Designing an antibody Fv against the phage regulator AlpA

This site asks a binder to cover greasy side chains while finding partners for the polar groups beside them. On AlpA, a phage transcriptional regulator from Desulfovibrio, a short hydrophobic loop with exposed backbone runs into a helix bearing threonines and arginines. Nearby, another helix presents a methionine and leads into an acidic tail.

Target sequence: MTTHEIMAIPPAIPLEGFVRTKQVLQMFPIGRTTLWRKIRAGKFPKPRKLGPKTSVWDVAELRALKDSIMREDGNEQF

Starting design: VH: QVQLQESGPGLVAPSQSLSITCTVSGFYDDLFKQNWVRQPPGKGLEWLGMIRRKGRTNYNSALKSRLSISKDNSKSQVFLKMNSLHTDDTARYYCARQFLGILDYWGQGTTLTVSS VL: DIVLTQSPASLSASVGETVTITCRASGNLEENLAWYQQKQGKSPQLLVYSANNLADGVPSRFSGSGSGTQYSLKINSLQPEDFGSYYCQHIDESRVTFGGGTKLEIK

Backbone model:
């Protein structure tokens, strides 16, 4: 047991590969309900399921989406 | 490392106008929206408005008639102008960078006193 | 327009105690809620985003929770550096809405 408090260390966002929901929300700080609503509406990439509770996203697709969203002026909904 | 620094007049008489400049150093990118937030002494945070990448603005509706936000990307600066000052406009004024919907970097703020 | 109501407006607690601050919204936020910490004399700093994700460098004794219209920030084992004010914010790209704030005093 350490005498130092454990600090929040967000997972690194890799340049390539897959990320999980926590990293997705780090890249897109929106609510979970909003994320899944956008996925159902086709406005956010669907995850690949690796198991019953394990959803992953291709980080390259997410980076491209983030760049597109950041460049749009007046995008109120993201 | 991104740093934001507000500069303003400090003390202004009622009915006059306020001009505050936010200078961004380290990294400036016009992709981020820029916001102004004020805080009267001992009170909470009040959003004033934002300026978006292409220069469009959104304002707090209660203050909209007195506010103007602009920017100069070539100087990495964002400006706040507020007209017809009252003593209850006395506050610390912050600029803050917006990442999507959160305010991820804040300046240290500059104090405006409106005194008769 | 979304209105955020924080409670309590202020509280005092001892080092080592656990406290909970609430933020109630006038409409469903879908977990689009952030928390900011403002230490006395300093600028606000992002503490939590998306209701329950800690920002980089935030101690793990902080936790956010909630859904729909009711959200909470919990601070376990209070430390002297935790005193100050806490604000909730509705995460929205077109406007910024803050709660009224909660002042936390430690004595």
């Amino acid at each position: 047991m350490t005498t130092h408090e454990i600090m929040a260390i967000p997972p690194a966002i890799p340049l390539e590969g897959f990320v999980r929901t926590k990293q997705v929300l780090q890249m897109f700080p929106i609510g979970r309900t909003t994320l899944w609503r956008k996925i159902r509406a086709g406005k956010f990439p669907k995850p690949r399921k690796l198991g019953p509770k394990t959803s992953v996203w291709d980080v390259a697709e997410l980076r491209a989406l983030k760049d597109s969203i950041m460049r749009e002026d007046g995008n109120e909904q993201f | 490392q991104v740093q934001l620094q507000e500069s303003g007049p400090g003390l202004v008489a009622p009915s006059q106008s306020l001009s505050i400049t936010c200078t961004v150093s380290g990294f400036y990118d016009d992709l981020f929206k820029q916001n102004w937030v004020r805080q009267p002494p001992g009170k909470g945070l009040e959003w004033l408005g934002m300026i978006r990448r292409k220069g469009r603005t959104n304002y707090n509706s209660a203050l909209k008639s007195r506010l103007s936000i602009s920017k100069d990307n070539s100087k990495s600066q964002v400006f706040l102008k507020m007209n017809s000052l009252h003593t209850d406009d006395t506050a610390r004024y912050y600029c803050a960078r917006q990442f999507l919907g959160i305010l991820d970097y804040w300046g240290q703020g500059t104090t405006l006193t409106v005194s008769s | 327009d979304i209105v955020l109501t924080q409670s309590p407006a202020s509280l005092s607690a001892s080092v080592g105690e656990t406290v909970t601050i609430t933020c109630r919204a006038s409409g469903n936020l879908e977990e689009n809620l952030a928390w900011y910490q403002q230490k006395q004399g300093k600028s606000p700093q992002l503490l939590v985003y998306s209701a329950n994700n800690l920002a980089d460098g935030v101690p793990s004794r902080f936790s956010g929770s909630g859904s729909g219209t009711q959200y909470s920030l919990k601070i376990n084992s209070l430390q002297p550096e935790d005193f100050g004010s806490y604000y909730c914010q509705h995460i929205d790209e077109s406007r910024v809405t803050f709660g009224g704030g909660t002042k936390l005093e430690i004595k």

Every structure and every verdict on binding here comes from prediction, and none has been measured. HC and LC mark the binder's heavy and light chains, and residues without a prefix belong to the target. Numbering is sequential along each chain. Each round is compared with the parent, the best design so far.

Round 1. What happens with LC Y49F in the framework and LC S50R next door in CDR-L2? Computed binding goes down sharply. In the parent, LC Y49 lies against Q26 and P29, and LC S50 hydrogen bonds to the I30 backbone. The variant cannot be placed reliably on the target. Arginine may be too large for the serine's space, but its effect cannot be separated from the loss of the tyrosine hydroxyl.

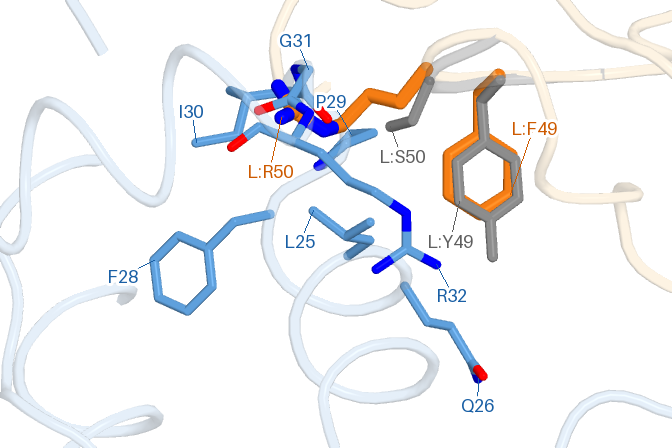
LC Y49F and LC S50R are overlaid on the parent's pose near Q26, P29 and I30, with old side chains gray, new ones orange and target residues blue. In every panel, a dashed line is a polar contact in that particular model; the description keeps to bonds found in a majority of the models.

Round 2. How do HC K33R in CDR-H1 and LC Y49W fare together? They bring a large predicted loss. HC R33 forms a salt bridge with D73, where the lysine had no steady partner, and LC W49 keeps the packing on Q26 and P29 while adding a hydrogen bond to the L25 backbone. The pose shifts, giving CDR-H3 new contacts and taking HC K54 off D73. These mostly added contacts do not explain the loss.

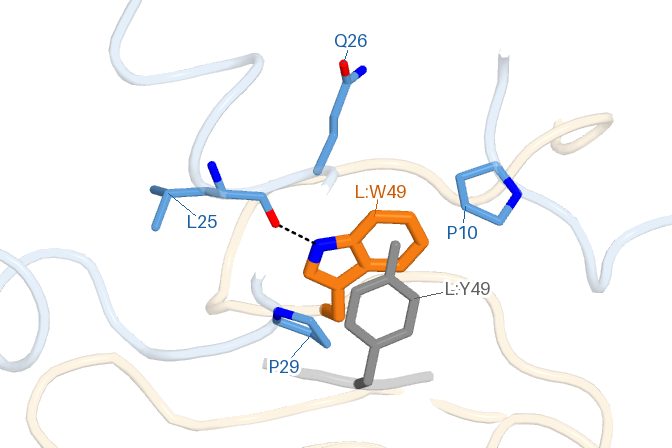
LC Y49W is shown with P10, L25, Q26 and P29.

Round 3. What does HC R52Y do in CDR-H2? It is predicted to be neutral. The arginine only grazes D73, G74 and E76, whereas the tyrosine rests on D73 and G74. Closer packing may simply offset a lost attraction to the acidic tail. The starting design remains the parent.

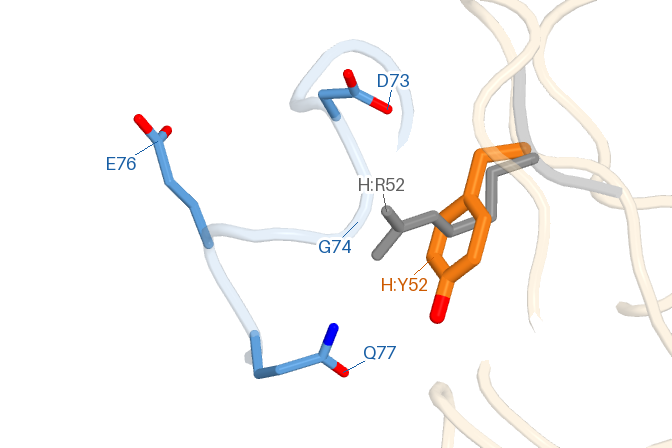
HC R52Y is shown with D73, G74, E76 and Q77.

Round 4. What follows from LC E93K and LC S94Y in CDR-L3? Computed binding falls steeply. In the parent, LC E93 touches E76 and LC S94 has no steady contact. A lysine might seem suited to an acidic neighbour, yet the variant has no dependable pose, and the old contacts offer little explanation.

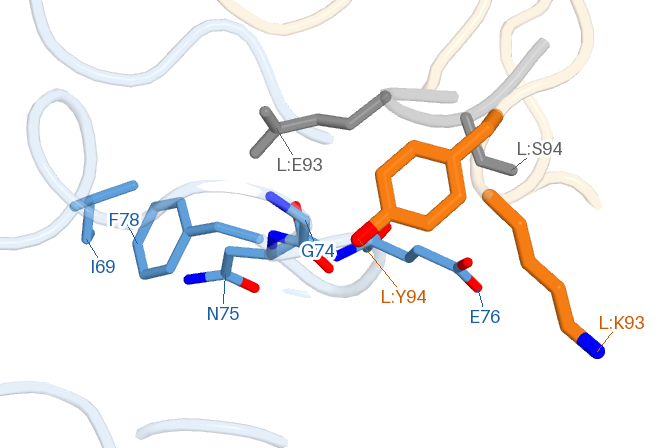
LC E93K and LC S94Y are overlaid on the parent's pose near G74, N75 and E76.

Round 5. What is the effect of HC F99R in CDR-H3? Computed binding goes up. The phenylalanine packs against P29, K66 and M70, while the arginine instead hydrogen bonds to the backbone of Q26 and M27. These residues end a helix, where free carbonyl oxygens probably suit a positively charged donor. HC F99R is carried forward in the new parent.

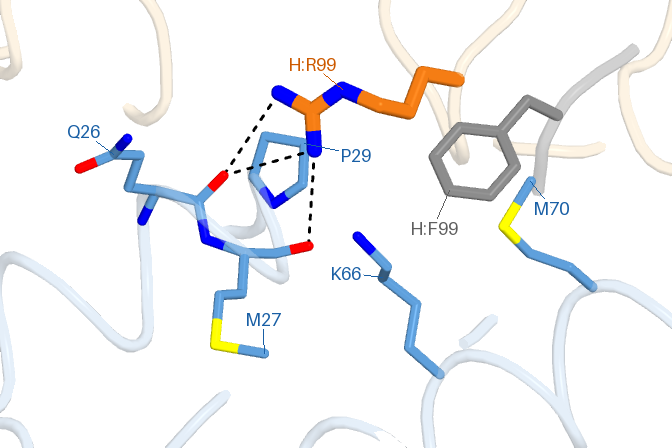
HC F99R is shown with Q26, M27, P29, K66 and M70.

Round 6. How does the design respond to LC E31S in CDR-L1? The mutation is predicted to be strongly deleterious. LC E31 sits against G31 and hydrogen bonds to both the backbone and the side chain of T33. With serine, no convincing pose emerges. The first turn of a helix exposes amide groups that welcome a carboxylate, and serine probably lacks the reach and charge to stand in.

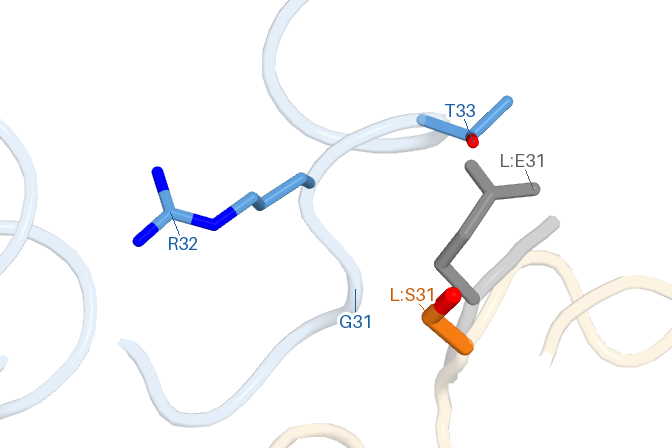
LC E31S is shown with G31, R32 and T33.

Round 7. What does LC S94Y do on its own? Computed binding is about unchanged, and the mutation is not kept. In this parent the serine hydrogen bonds to Q77, while the tyrosine finds no lasting contact, so that bond seems dispensable. This points to LC E93K as the likelier cause of the loss in round 4, although the parent differs.

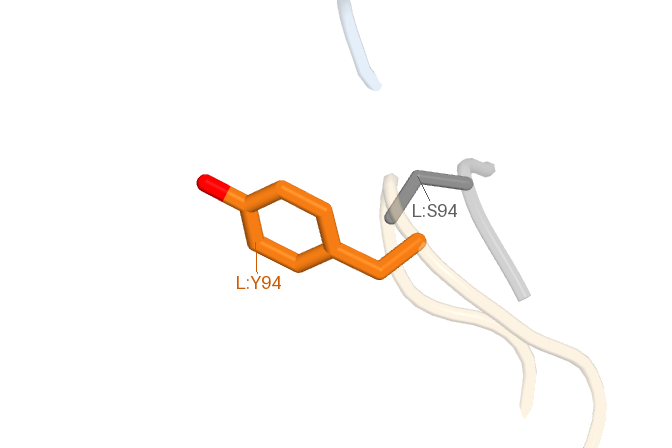
LC S94Y is shown with the parent overlaid on the new pose and no target residue close enough to draw.

Round 8. What comes of LC E30T and LC E31Q, which remove two negative charges from CDR-L1? The result is a large predicted loss. In the parent, LC E30 packs against T33, hydrogen bonds to T34 and forms a salt bridge with R37, while LC E31 holds T33. The variant's placement is uncertain. Neutral side chains may serve this basic helix poorly, though the share of each mutation is unknown.

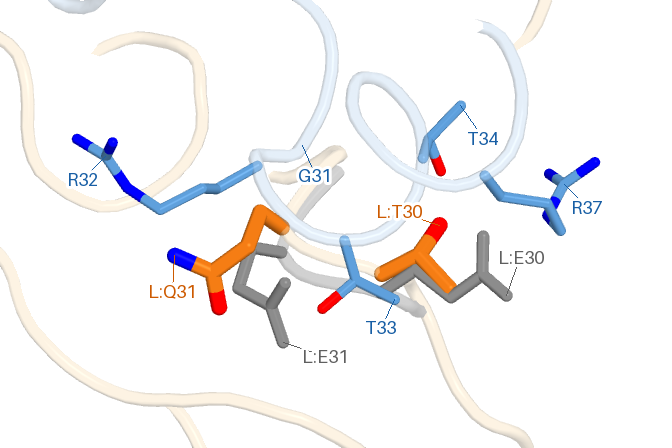
LC E30T and LC E31Q are overlaid on the parent's pose near G31, T33, T34 and R37.

Round 9. What if LC E30T is paired with HC K54H in CDR-H2? Computed binding drops far below the parent's, and no reliable pose is found. HC K54 normally lies against D73 and bonds to it through its own backbone, while LC E30 engages T33, T34 and R37. Threonine cannot make the salt bridge and appears in round 8 too, which makes it a suspect without clearing the histidine.

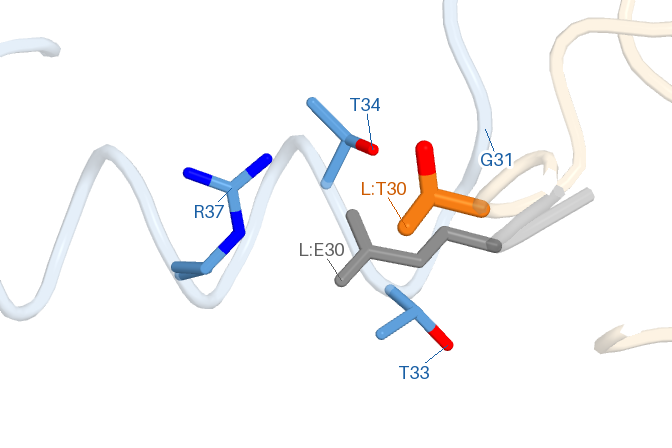
LC E30T is overlaid on the parent's pose near T33, T34 and R37.

Round 10. Where do HC I102S in CDR-H3 and LC E30D lead? The pair is predicted to be highly deleterious, with no trustworthy pose. Serine removes the hydrophobic bulk that HC I102 sets against P29. Aspartate keeps the charge of LC E30 but is one carbon shorter, so it may fall short of T34 and R37. Either mutation could be responsible.

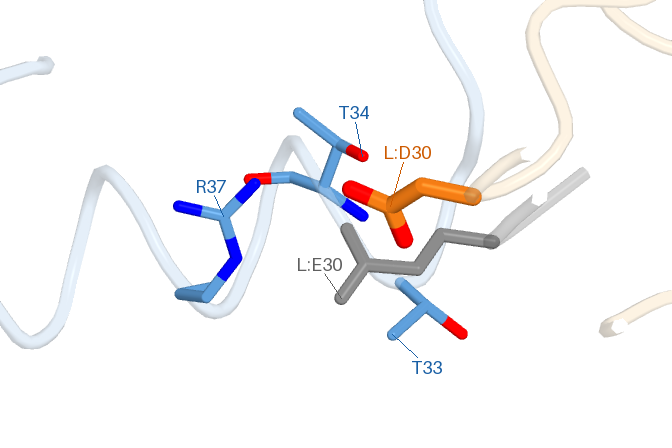
LC E30D is overlaid on the parent's pose beside T33, T34 and R37.

Round 11. How about LC N32I in CDR-L1 with LC E93D? Computed binding goes down a long way, and the variant cannot be positioned with confidence. LC N32 touches I30 and hydrogen bonds to the G31 backbone and to T34, bonds an isoleucine side chain cannot make. LC E93 only brushes I69, Q77 and F78, so losing the asparagine is the more plausible cause, though it is not isolated here.

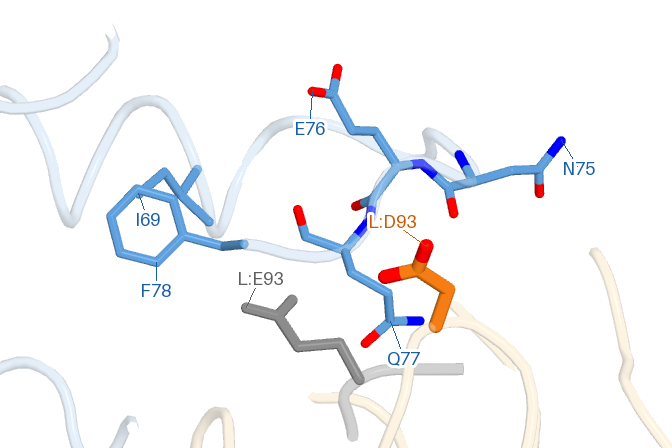
LC E93D is overlaid on the parent's pose near I69, Q77 and F78.

Round 12. What does LC N32T do alone? It gives a large predicted loss and leaves the pose unresolved. Threonine is polar, but its short, branched side chain probably cannot span the G31 backbone and T34 as the asparagine amide does. Polarity alone seems insufficient at this position.

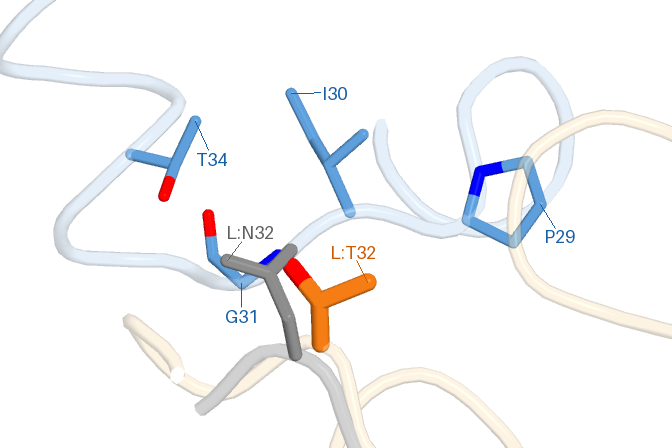
LC N32T is overlaid on the parent's pose near P29, I30, G31 and T34.

Round 13. What happens when LC E31D and LC E93D swap two glutamates for aspartates? Computed binding declines sharply. LC D31 still touches G31 and bonds to the T33 side chain, but the bond to the T33 backbone is gone. LC D93 loses the glutamate's faint contacts, the pose shifts, and HC R53 no longer packs against R71. Reach at LC position 31 may matter, in line with round 6, but LC E93D could contribute.

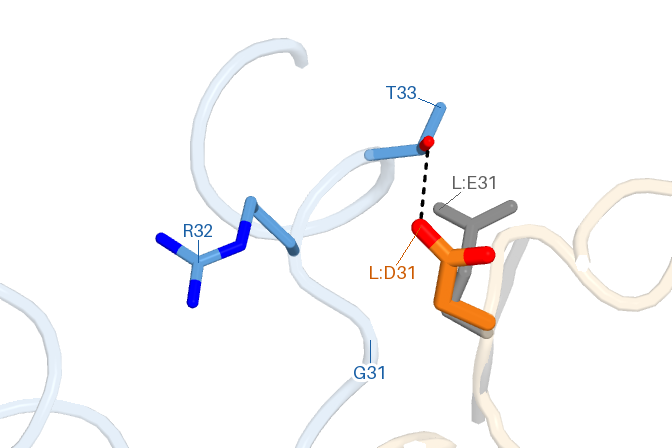
LC E31D is shown with G31, R32 and T33.

Round 14. How do LC N53I in CDR-L2 and LC D92Y in CDR-L3 compare with the parent? Together they are predicted to be neutral, and neither is kept. LC I53 packs against L25, where the asparagine only skims K22 and L25. LC Y92 gives up the aspartate's hydrogen bond to Q77, and in the shifted pose HC R53 loses its packing with R71. These changes may cancel, or each may matter little.

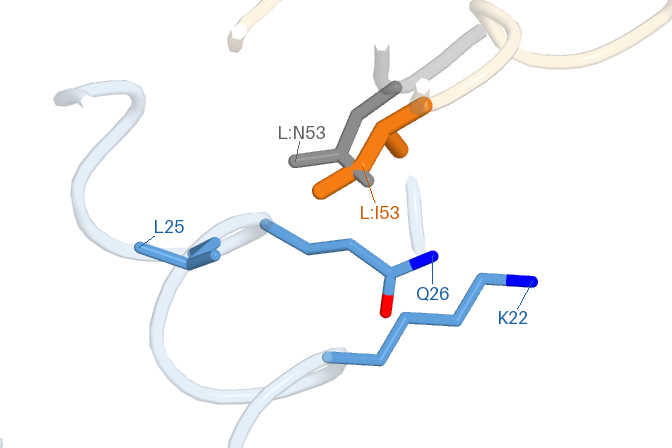
LC N53I is shown with K22, L25 and Q26.

Round 15. What results from LC E31L with LC Y49S? The predicted loss is large, and no pose is well supported. Leucine cannot reproduce the glutamate's hydrogen bonds to T33, and serine lacks the ring that covers L25, Q26 and P29 in this parent. Both are plausible causes.

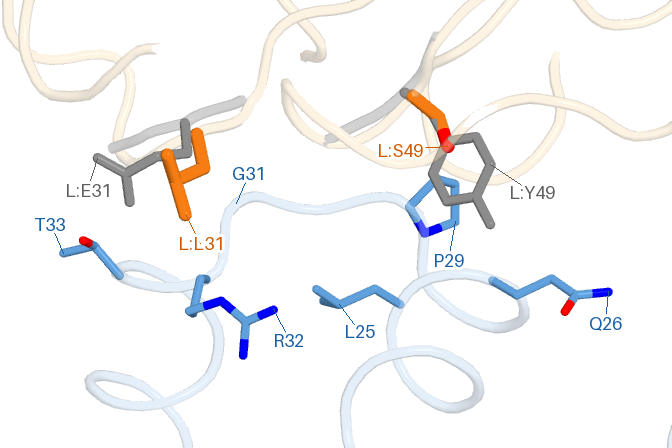
LC E31L and LC Y49S are overlaid on the parent's pose near L25, Q26, P29, G31 and T33.

Round 16. What do HC L31V in CDR-H1 and LC S94L do together? They bring a predicted gain. HC V31 packs against M70 and R71, as the leucine does. LC L94 trades the serine's hydrogen bond to Q77 for glancing contact with G74 and N75, and the pose shifts. The binder may settle more comfortably, but the contacts do not show why or which mutation is responsible. Both are carried forward in the new parent.

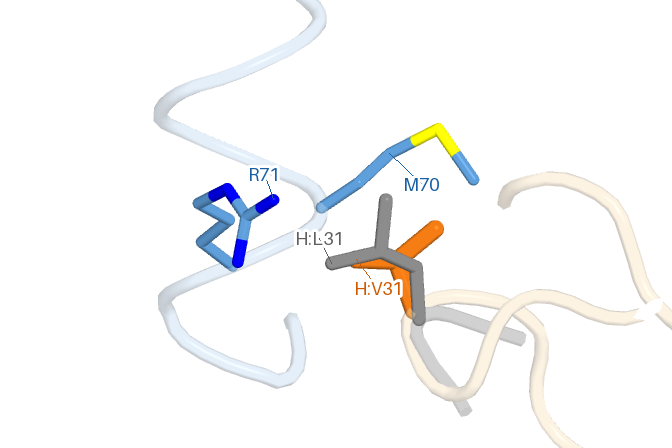
HC L31V is shown with M70 and R71.

Round 17. What is the effect of LC E30G? Computed binding goes down. Glycine hydrogen bonds to T34 through its backbone but gives up the packing on T33 and the salt bridge with R37. As the pose shifts, LC N32 packs against T34, LC L54 and LC V58 pick up A8, and LC Y49 leaves L25. The new contacts seem to compensate only partly for the missing glutamate.

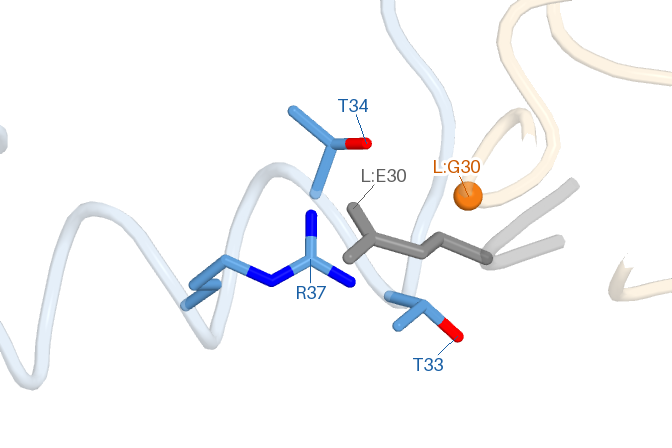
LC E30G is shown with T33, T34 and R37.

Round 18. How does the design fare with LC Y49S and LC S50Q? The pair is predicted to be severely deleterious, and the variant has no reliable placement. Serine removes the ring that lies on L25, Q26 and P29, while glutamine may crowd the spot where LC S50 bonds to the I30 backbone. As in round 1, the two effects cannot be separated.

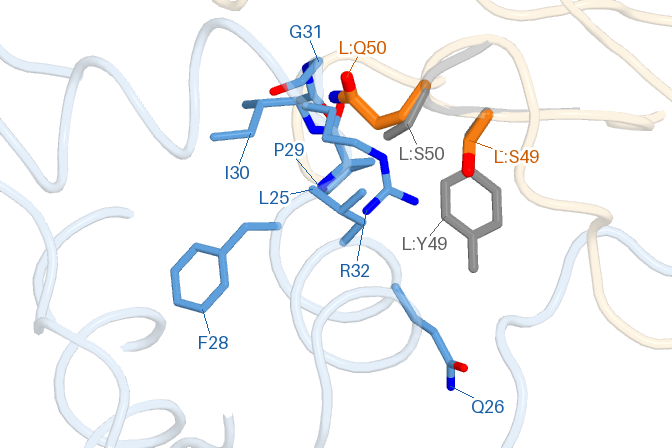
LC Y49S and LC S50Q are overlaid on the parent's pose near L25, Q26, P29 and I30.

The best design overall comes from round 16 and carries HC L31V, HC F99R and LC S94L. Its computed binding is far better than that of the starting design, and its interface is predicted with confidence.

Final design: VH: QVQLQESGPGLVAPSQSLSITCTVSGFYDDVFKQNWVRQPPGKGLEWLGMIRRKGRTNYNSALKSRLSISKDNSKSQVFLKMNSLHTDDTARYYCARQRLGILDYWGQGTTLTVSS VL: DIVLTQSPASLSASVGETVTITCRASGNLEENLAWYQQKQGKSPQLLVYSANNLADGVPSRFSGSGSGTQYSLKINSLQPEDFGSYYCQHIDELRVTFGGGTKLEIK

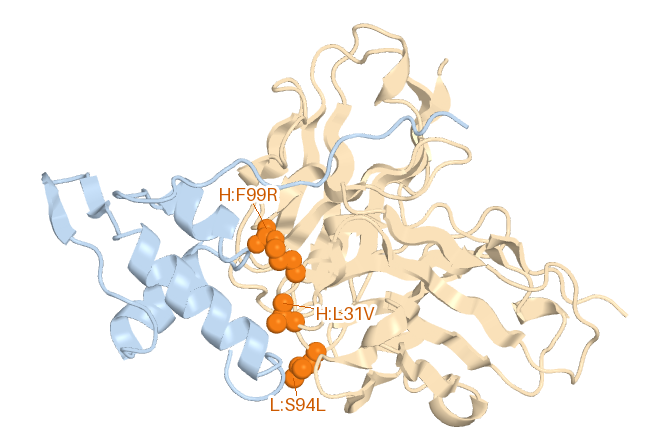
The whole final complex is shown with the target pale blue, the binder pale orange and the side chains changed by HC L31V, HC F99R and LC S94L as orange spheres.

What, then, does this target want from a binder? The predictions favor precisely fitted polar groups along the stretch from G31 to R37. LC E30 pairs with T34 and R37, LC E31 holds the backbone and side chain of T33, and LC N32 bridges G31 and T34. A single mutation at each of these positions lowers computed binding. At HC position 99, the predictions favor an arginine that bonds to the Q26 and M27 backbone over a phenylalanine, even with the like charge of K66 nearby.

Around these polar contacts, the favored design covers P29 with LC Y49, LC I91, HC L100 and HC I102, and M70 with HC V31, HC F32 and HC L100. It also keeps the small LC S50 at the I30 backbone. Support for these choices is less direct, since it rests on modelled contacts and paired mutations. Toward the target's tail, HC position 52 and LC positions 92 and 94 appear more tolerant.

The predictions argue against shortening or neutralizing the CDR-L1 glutamates and against replacing LC N32. They also suggest caution at LC Y49, LC S50 and LC E93, where every paired mutation tried brings a large predicted loss. Neither a conserved charge nor a longer list of contacts is enough to ensure that computed binding holds.